User: Which surface of the target does this binder cover? The target is pyridoxamine 5'-phosphate oxidase from Nocardioides, possibly just one domain, and the binder is a 63-residue minibinder.

Target sequence: MSIPVDVADLEQALADFGAGYLMTIGSGGRVKVVTVEPTVSDGVVVVSGPGKGTIANLAGNANVTLVFPPVLPKGFTLLVDGTAEAAGEDVRIAPSGAVLHRPAMHADGPPPPSSAGEQTDSCGNDCAPVTSTA

Starting binder: DDDYIELLARYVVQYAKRNGIDISVVLDPDDDSFYIYAKDLDEAKFAIEEVISLMQELEEEER

Co-folded model of the target and the binder:
């Protein structure tokens, strides 16, 4: 299940989450993953001191993704895509899109955050738990 | 939190092995981080999403 989040509402969406993972693209296309605690200032996501390896990656590729795991059991993961630039030891990310996601097996979890957009698409196969016999 | 990044990395390796996906992981202890070697960013993102969901499932099954 995926629910779009308007980037204008991102600050509210992040209030329901804690630490997340910043994914940056390095040389050879390898992806660096580091734990971060971002904040939002005037529609810009700010990551304090994610490390020199992360900052170095931005010189070659500014595309980044933030992934915030659910805080509540069976809750939503928040994914934020954007473009980033270094500001000293910090990183500033201009978000370009955000989505809340959870697998169909978690459909009995808590409701989406109030900042989530309305889900107008069909549920596909995630309206009922799929019982795995494996 | 340092335990979480290493745990996440280990679950990515297990995910790749269970699904026969050519993904490898290298820890970077200097930054408390890891590298994913995958086909592209989308494959790396999908792996992380799946592993996060799996970790949520394991926590719910409290032993």
């Amino acid at each position: 299940m995926s629910i779009p989040v308007d980037v204008a509402d991102l600050e509210q969406a992040l209030a329901d989450f804690g630490a997340g993972y910043l994914m940056t693209i390095g040389s050879g296309g390898r992806v660096k993953v580091v734990t971060v605690e971002p904040t939002v200032s005037d529609g810009v996501v700010v990551v304090s001191g994610p490390g020199k390896g992360t900052i170095a990656n931005l010189a070659g590729n500014a595309n980044v993704t933030l992934v915030f795991p659910p805080v509540l059991p069976k809750g939503f993961t928040l994914l934020v895509d954007g473009t980033a630039e270094a500001a000293g030891e910090d990183v500033r990310i201009a978000p370009s899109g955000a989505v809340l996601h959870r697998p169909a097996m978690h459909a009995d979890g808590p409701p989406p955050p109030s900042s989530a957009g309305e889900q107008t698409d069909s549920c596909g196969n995630d309206c009922a738990p799929v019982t795995s016999t494996a | 939190d340092d335990d979480y990044i290493e745990l996440l990395a280990r679950y990515v390796v297990q995910y790749a092995k269970r699904n026969g996906i050519d993904i490898s992981v290298v820890l970077d202890p200097d930054d408390d981080s890891f590298y994913i070697y995958a086909k592209d960013l989308d494959e790396a993102k999908f792996a992380i999403e799946e592993v996060i969901s799996l970790m949520q499932e394991l926590e719910e099954e409290e032993r």

Expert: It covers a sheet of strands and the neighboring loops. The binder's second strand pairs with the target's backbone at Val31 and Val33. Its second helix crosses the target's Met23, Ile25 and Val67 toward the loops bearing Pro70 and Pro103, while its first helix meets the target's Tyr21. All structures and binding effects here are computed estimates, untested by experiment. Each variant edits the best binder so far, the template.

User: What happens with alanine in place of Ser33, valine in place of Gln56 and alanine in place of Glu60?

Expert: Predicted binding is about unchanged. The binder gives up hydrogen bonds from its strand to the target's Lys32, and from its second helix to the backbone of the target's Pro70 and Lys74. Those bonds appear dispensable, and the template stays.

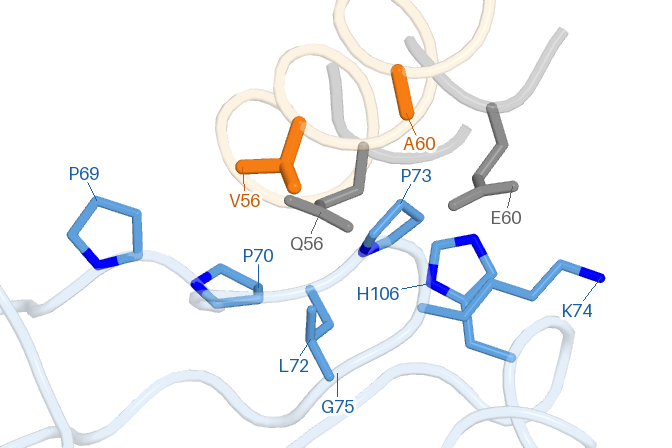
Valine in place of Gln56 and alanine in place of Glu60 near the target's Pro70, Pro73 and Lys74, with old side chains gray, new ones orange and target residues blue. Dashes in these pictures mark polar contacts in a single prediction; only those that persist from model to model count as bonds in the text.

User: And glutamine in place of Tyr37, with isoleucine in place of Gln56?

Expert: This variant is a poorer predicted binder. Gln37, on the strand, still touches the target's Arg30 but loses tyrosine's hydrogen bond. Ile56 keeps contact with the target's Pro70 much as valine does, so the strand edit is the likelier cause.

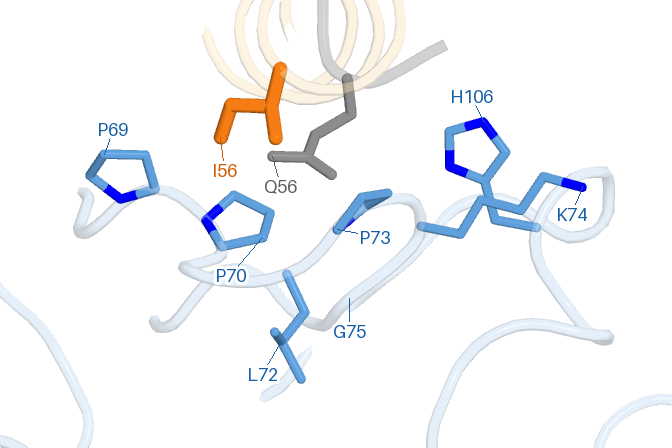
Isoleucine in place of Gln56, with the target's Pro70 and Lys74.

User: What about leucine in place of Ile5, glutamate in place of Asp31 and alanine in place of Gln56?

Expert: The model finds little difference. Leu5 still meets the target's Tyr21. In the binder's loop, the longer Glu31 keeps the salt bridge to the target's Lys32 and adds a backbone hydrogen bond to its Gly53, while Ala56 loses steady contact. No edit is kept.

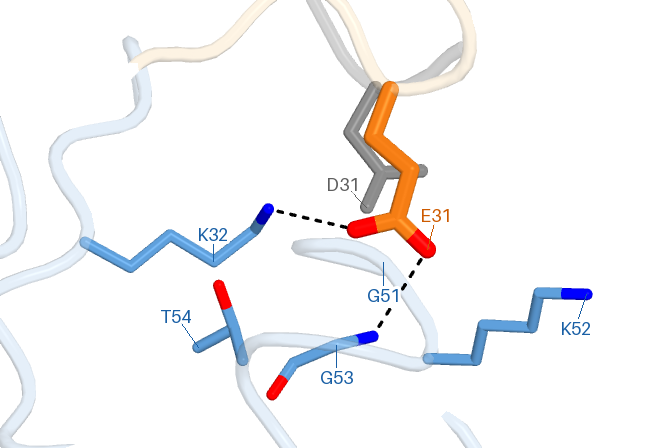
Glutamate in place of Asp31, with the target's Lys32 and Gly53.

User: How about tyrosine in place of Ile5, asparagine in place of Lys45 and histidine in place of Glu49?

Expert: Together they are predicted to impair binding. Tyr5 leaves the target's Tyr21. On the second helix, Asn45 loses the salt bridge to the target's Asp81, and His49 loses the target's His101. The blame cannot be divided.

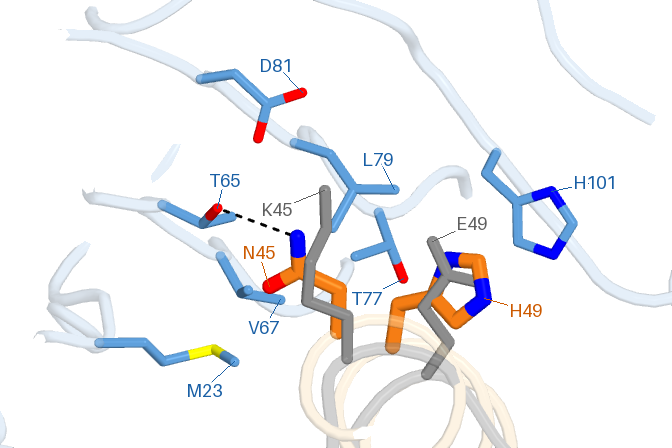
Histidine in place of Glu49 and asparagine in place of Lys45, with the target's Met23, Leu79, Asp81 and His101.

User: What of phenylalanine in place of Ile5 and glutamine in place of Asp31?

Expert: By the model, this variant is far less likely to bind. Phe5 touches the target's Tyr21 and Val33, while Gln31 trades the salt bridge to the target's Lys32 for a hydrogen bond. The binder's Lys45 also slips off the target's Met23. A bulky ring may shift the fit, but the contacts hardly explain so large a drop.

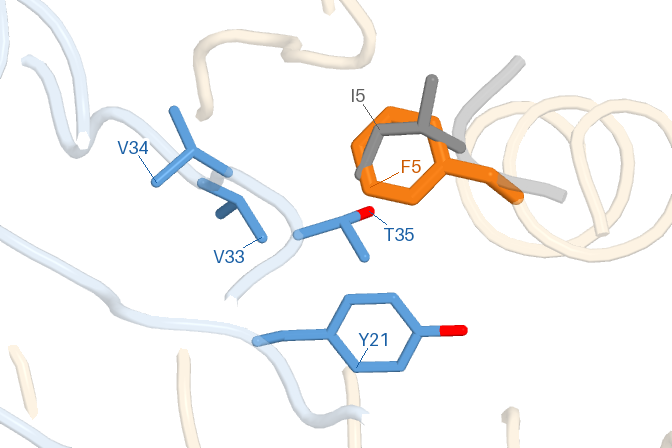
Phenylalanine in place of Ile5, with the target's Tyr21 and Val33.

User: Suppose there is methionine in place of Leu41, glycine in place of Ala44 and aspartate in place of Ser53?

Expert: That makes a poorer predicted binder. Met41 additionally reaches the target's Met23, and Asp53 stays against the target's Pro103. Gly44, however, loses the target's Val31. Glycine removes a snug methyl group and tends to loosen helices, which may be the cost.

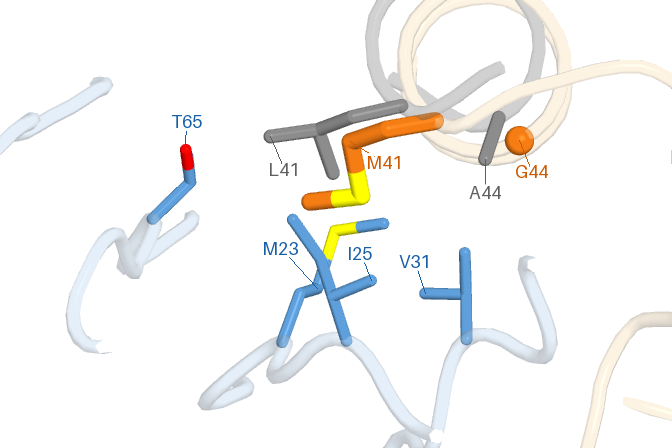
Methionine in place of Leu41 and glycine in place of Ala44, with the target's Met23, Ile25 and Val31.

User: And leucine in place of Ile5, phenylalanine in place of Leu41 and valine in place of Gln56?

Expert: These edits are predicted to improve binding, and the variant becomes the template. Where Leu41 meets only the target's Ile25 and Val31, Phe41 also covers Met23, Val64 and Thr65. Leu5 extends to the target's Val33 and Val34, and Val56 rests against its Pro70. A broad ring suits this largely nonpolar patch and plausibly contributes, though no edit is isolated.

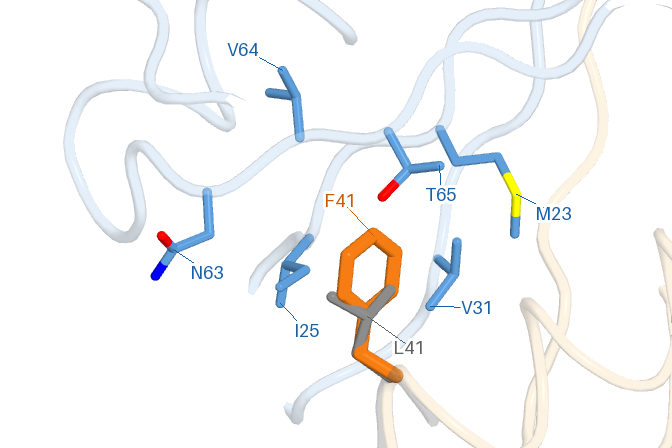
Phenylalanine in place of Leu41, with the target's Met23, Ile25, Val31, Val64 and Thr65.

User: What does asparagine in place of Glu49 do, alongside serine in place of Val56?

Expert: Predicted binding holds about level. Asn49 exchanges contact with the target's His101 for a hydrogen bond to its Thr77, and Ser56 still touches its Pro70. The template is unchanged.

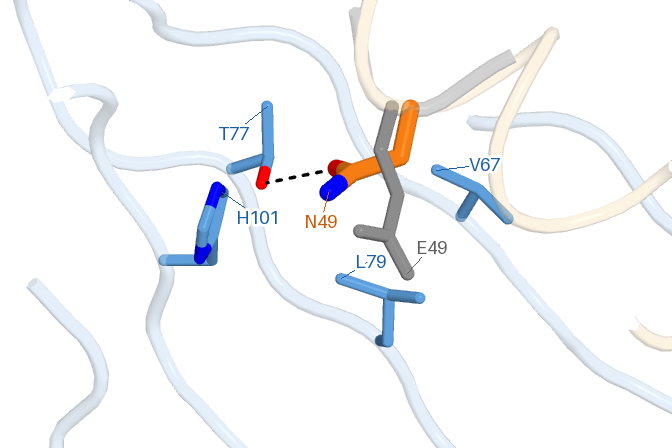
Asparagine in place of Glu49, with the target's Thr77, Leu79 and His101.

User: And asparagine in place of Lys45, with lysine in place of Glu60?

Expert: The predicted effect is negligible, and neither is kept. Asn45 loses the salt bridge to the target's Asp81, but retains Met23 and hydrogen-bonds to Thr65, perhaps compensating. Position 60 touches the target's Pro73 with either charge.

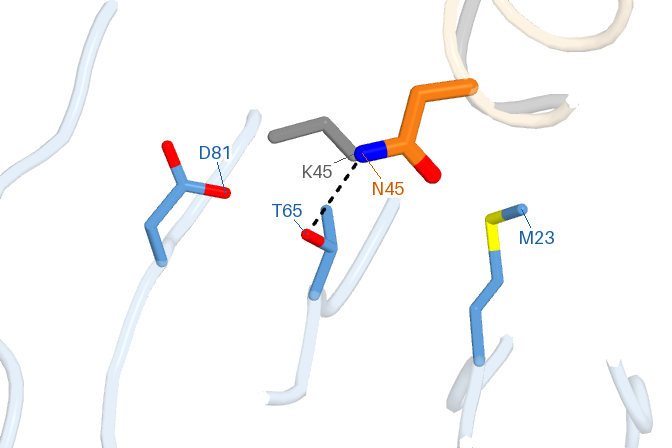
Asparagine in place of Lys45, with the target's Met23, Thr65 and Asp81.

User: What about alanine in place of Leu5, phenylalanine in place of Tyr35 and isoleucine in place of Ala44?

Expert: This is a much poorer predicted binder. Ala5 only grazes the target's Tyr21, and Phe35, lacking a hydroxyl, loses the strand's hydrogen bonds to the target's Arg30 and Lys32. Ile44 still meets the target's Val31, but neighboring Phe41 and Lys45 shed contacts, suggesting that its bulk pushes the helix away.

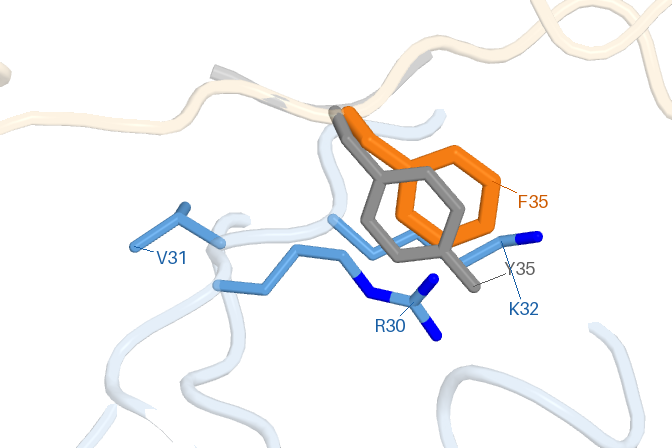
Phenylalanine in place of Tyr35, with the target's Arg30 and Lys32.

User: How about lysine in place of Asp31, valine in place of Ile36 and histidine in place of Phe41?

Expert: Binding is predicted to stay much the same. Lys31 loses the salt bridge to the target's Lys32, Val36 keeps its backbone pairing but leaves the target's Val33, and His41 touches only the target's Ile25 and Gly29. Other binder residues close in on the target's Val31, perhaps offsetting the losses. The template stays.

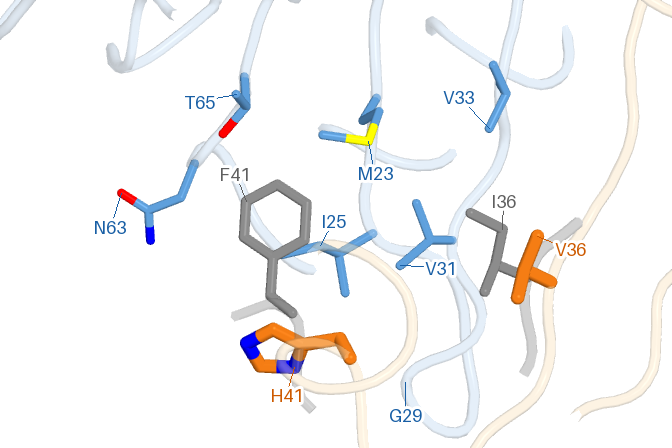
Histidine in place of Phe41 and valine in place of Ile36, with the target's Ile25, Gly29, Val31 and Val33.

User: What happens with arginine in place of Asp32 and aspartate in place of Glu49?

Expert: The variant is more likely to bind, by the model, and becomes the template. Asp49 keeps contact with the target's Leu79 and His101 and adds a hydrogen bond to that histidine, so the shorter acid may sit better. Arg32, on the strand, only brushes the target, though its charge could also matter.

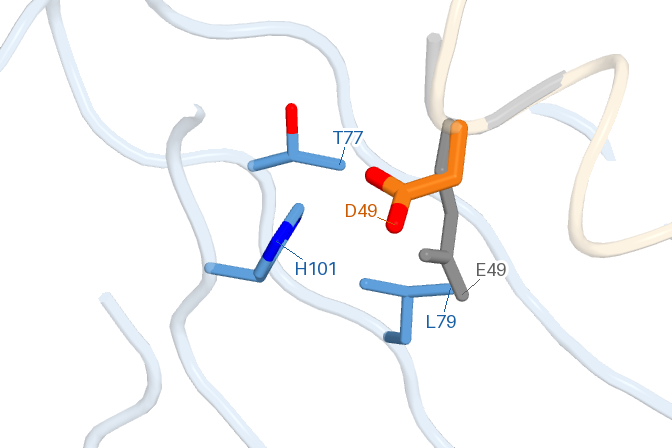
Aspartate in place of Glu49, with the target's Leu79 and His101.

User: And glutamine in place of Tyr37, with glutamate in place of Ala44?

Expert: They are predicted to impair binding severely. The model cannot place this variant reliably, so its contacts are unknown. In the template, Tyr37 hydrogen-bonds to the target's Arg30 and Ala44 sits against its Val31. Forcing a charge against that valine is plausibly costly.

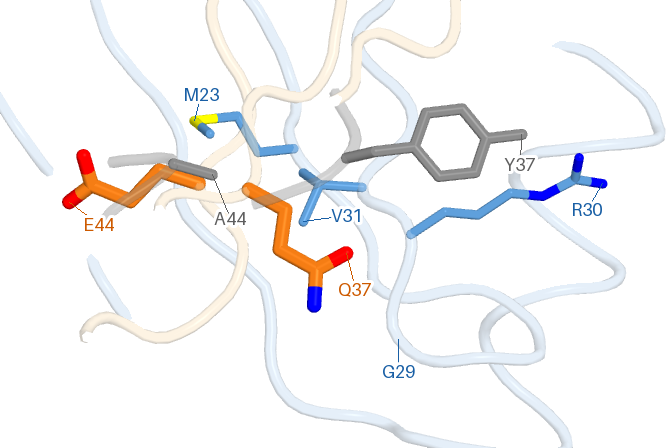
Glutamine in place of Tyr37 and glutamate in place of Ala44, laid onto the template's pose near the target's Arg30 and Val31.

User: What of arginine in place of Tyr4, alanine in place of Ser33 and histidine in place of Ser53?

Expert: This is a better predicted binder, and all three edits enter the template. Ser53 touches only the target's Pro103, whereas His53 also reaches Phe76, Thr77, Arg102 and His106 and hydrogen-bonds to the backbone of His101. Its polar ring seems well suited to this mixed surface. Arg4 gains the target's Pro69 and Ala33 gives up a hydrogen bond to its Lys32, so the credit is uncertain.

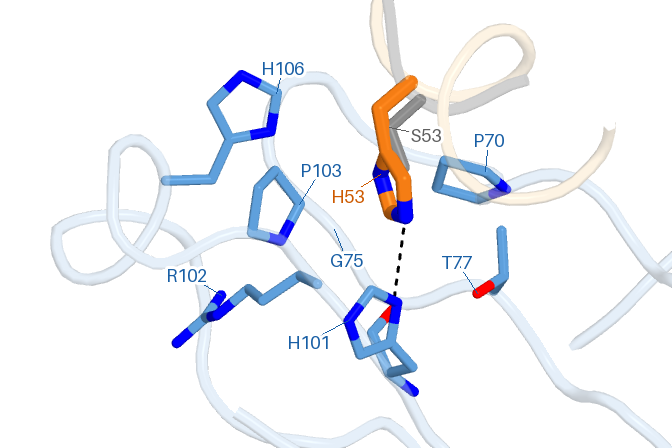
Histidine in place of Ser53, with the target's Thr77, His101, Arg102, Pro103 and His106.

User: How about methionine in place of Glu6, isoleucine in place of Tyr11 and alanine in place of Glu60?

Expert: Predicted binding scarcely moves, so the template stands. The two first-helix positions have no lasting target contact before or after, and Ala60 merely loosens contact with the target's Pro73.

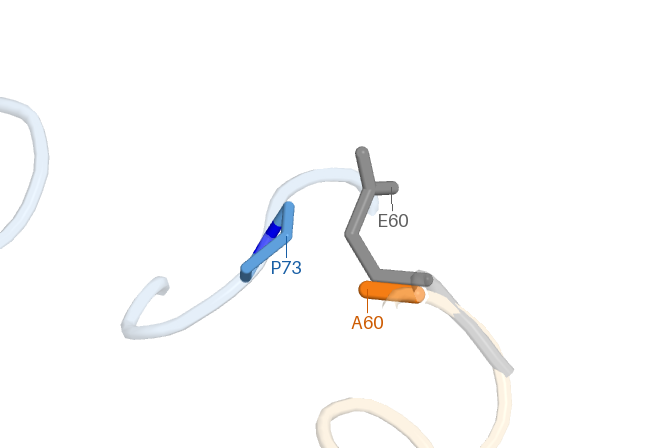
Alanine in place of Glu60, with the target's Pro73.

User: And aspartate in place of Tyr35, tyrosine in place of Phe41 and alanine in place of Glu60?

Expert: The model rates binding about equal. Asp35 forms a salt bridge with the target's Lys32. Tyr41 loses the target's Val64 but hydrogen-bonds to its Met23 backbone and Thr65, while Ala60 stays by its Pro73. The new polar bonds bring no net predicted gain, and nothing is kept.

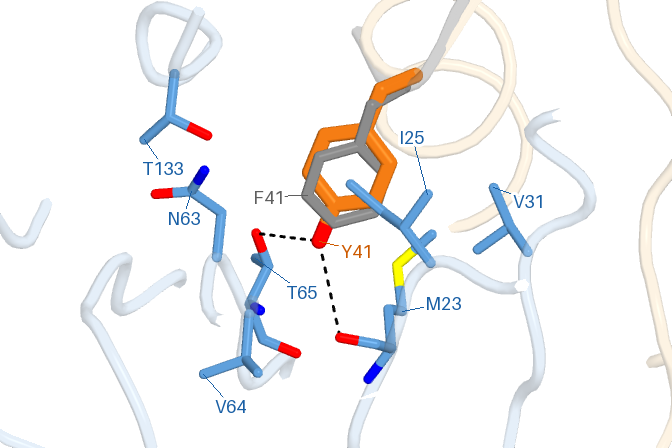
Tyrosine in place of Phe41, with the target's Met23, Val64 and Thr65.

User: What about asparagine in place of Asp31, phenylalanine in place of Ile52 and leucine in place of Glu60?

Expert: The variant is less likely to bind, by the model. Asn31 and Leu60 lose their target contacts. Phe52 adds the target's Pro70 to isoleucine's partners, but the binder's Arg4 and His53 lose the target's Pro69 and Phe76, respectively. Crowding by the ring is one possible cause.

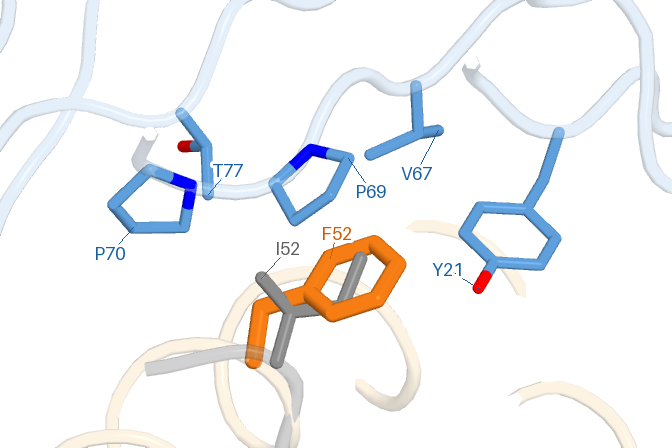
Phenylalanine in place of Ile52, with the target's Tyr21, Val67, Pro69 and Pro70.

User: And valine in place of Ile48, with alanine in place of Glu60?

Expert: Predicted binding is essentially unaffected, and the template remains. The smaller Val48 still reaches the target's Met23 and Val67, and Ala60 still meets its Pro73.

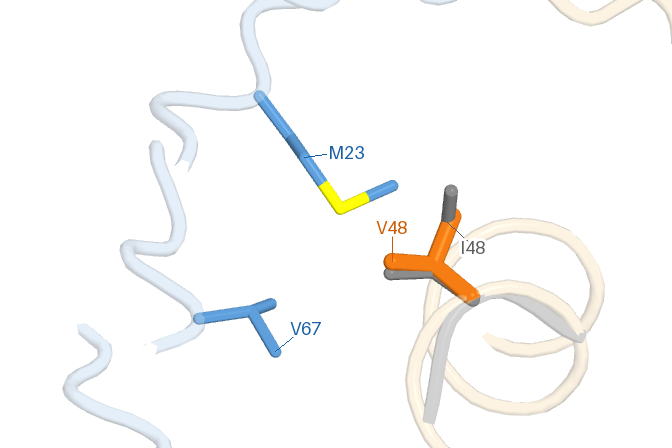
Valine in place of Ile48, with the target's Met23 and Val67.

User: What does arginine in place of Asp2 do, with alanine in place of Ile52?

Expert: The pair leaves predicted binding about where it is, and neither is kept. Position 2 stays clear of the target. Ala52 loses the target's Tyr21, Val67 and Thr77, retaining only Pro69. The binder's His53 and Glu57 gain contacts with the target's nearby loop, which may compensate.

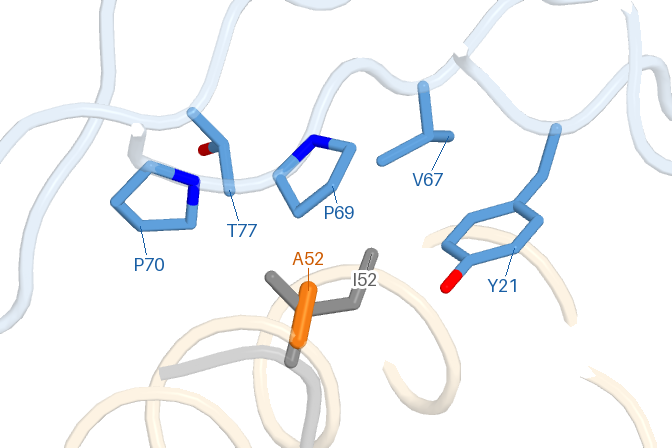
Alanine in place of Ile52, with the target's Tyr21, Val67, Pro69 and Thr77.

User: Which design comes out best, and what does this target want?

Expert: The best is the current template, a far better predicted binder than the start, with a confidently modeled interface. It carries the new residues Arg4, Leu5, Arg32, Ala33, Phe41, Asp49, His53 and Val56.

Final binder: DDDRLELLARYVVQYAKRNGIDISVVLDPDDRAFYIYAKDFDEAKFAIDEVIHLMVELEEEER

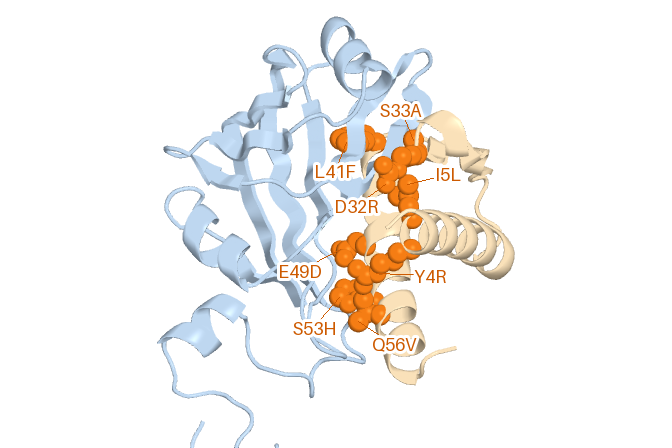
The final complex, with the target pale blue, the binder pale orange and side chains that differ from the start as orange spheres.

The predictions favor a binder strand whose residues 34 and 36 pair with the target's Val33 and Val31, with tyrosine at binder position 37 beside the target's Arg30. Along the second helix, they favor a ring at 41 over the target's Met23 and Ile25, alanine at 44, an aliphatic residue at 48, a short acid at 49 near the target's His101, and histidine at 53 by its Pro103. Leucine suits binder position 5, against the target's Tyr21. Binder positions 56 and 60 are tolerant, and the salt bridges from 31 and 45 appear dispensable.

Because the edits come in groups, the cautions are inferences. The predictions disfavor glycine, bulk or charge at binder position 44, glutamine at 37, an aromatic ring or alanine at 5, and phenylalanine at 52.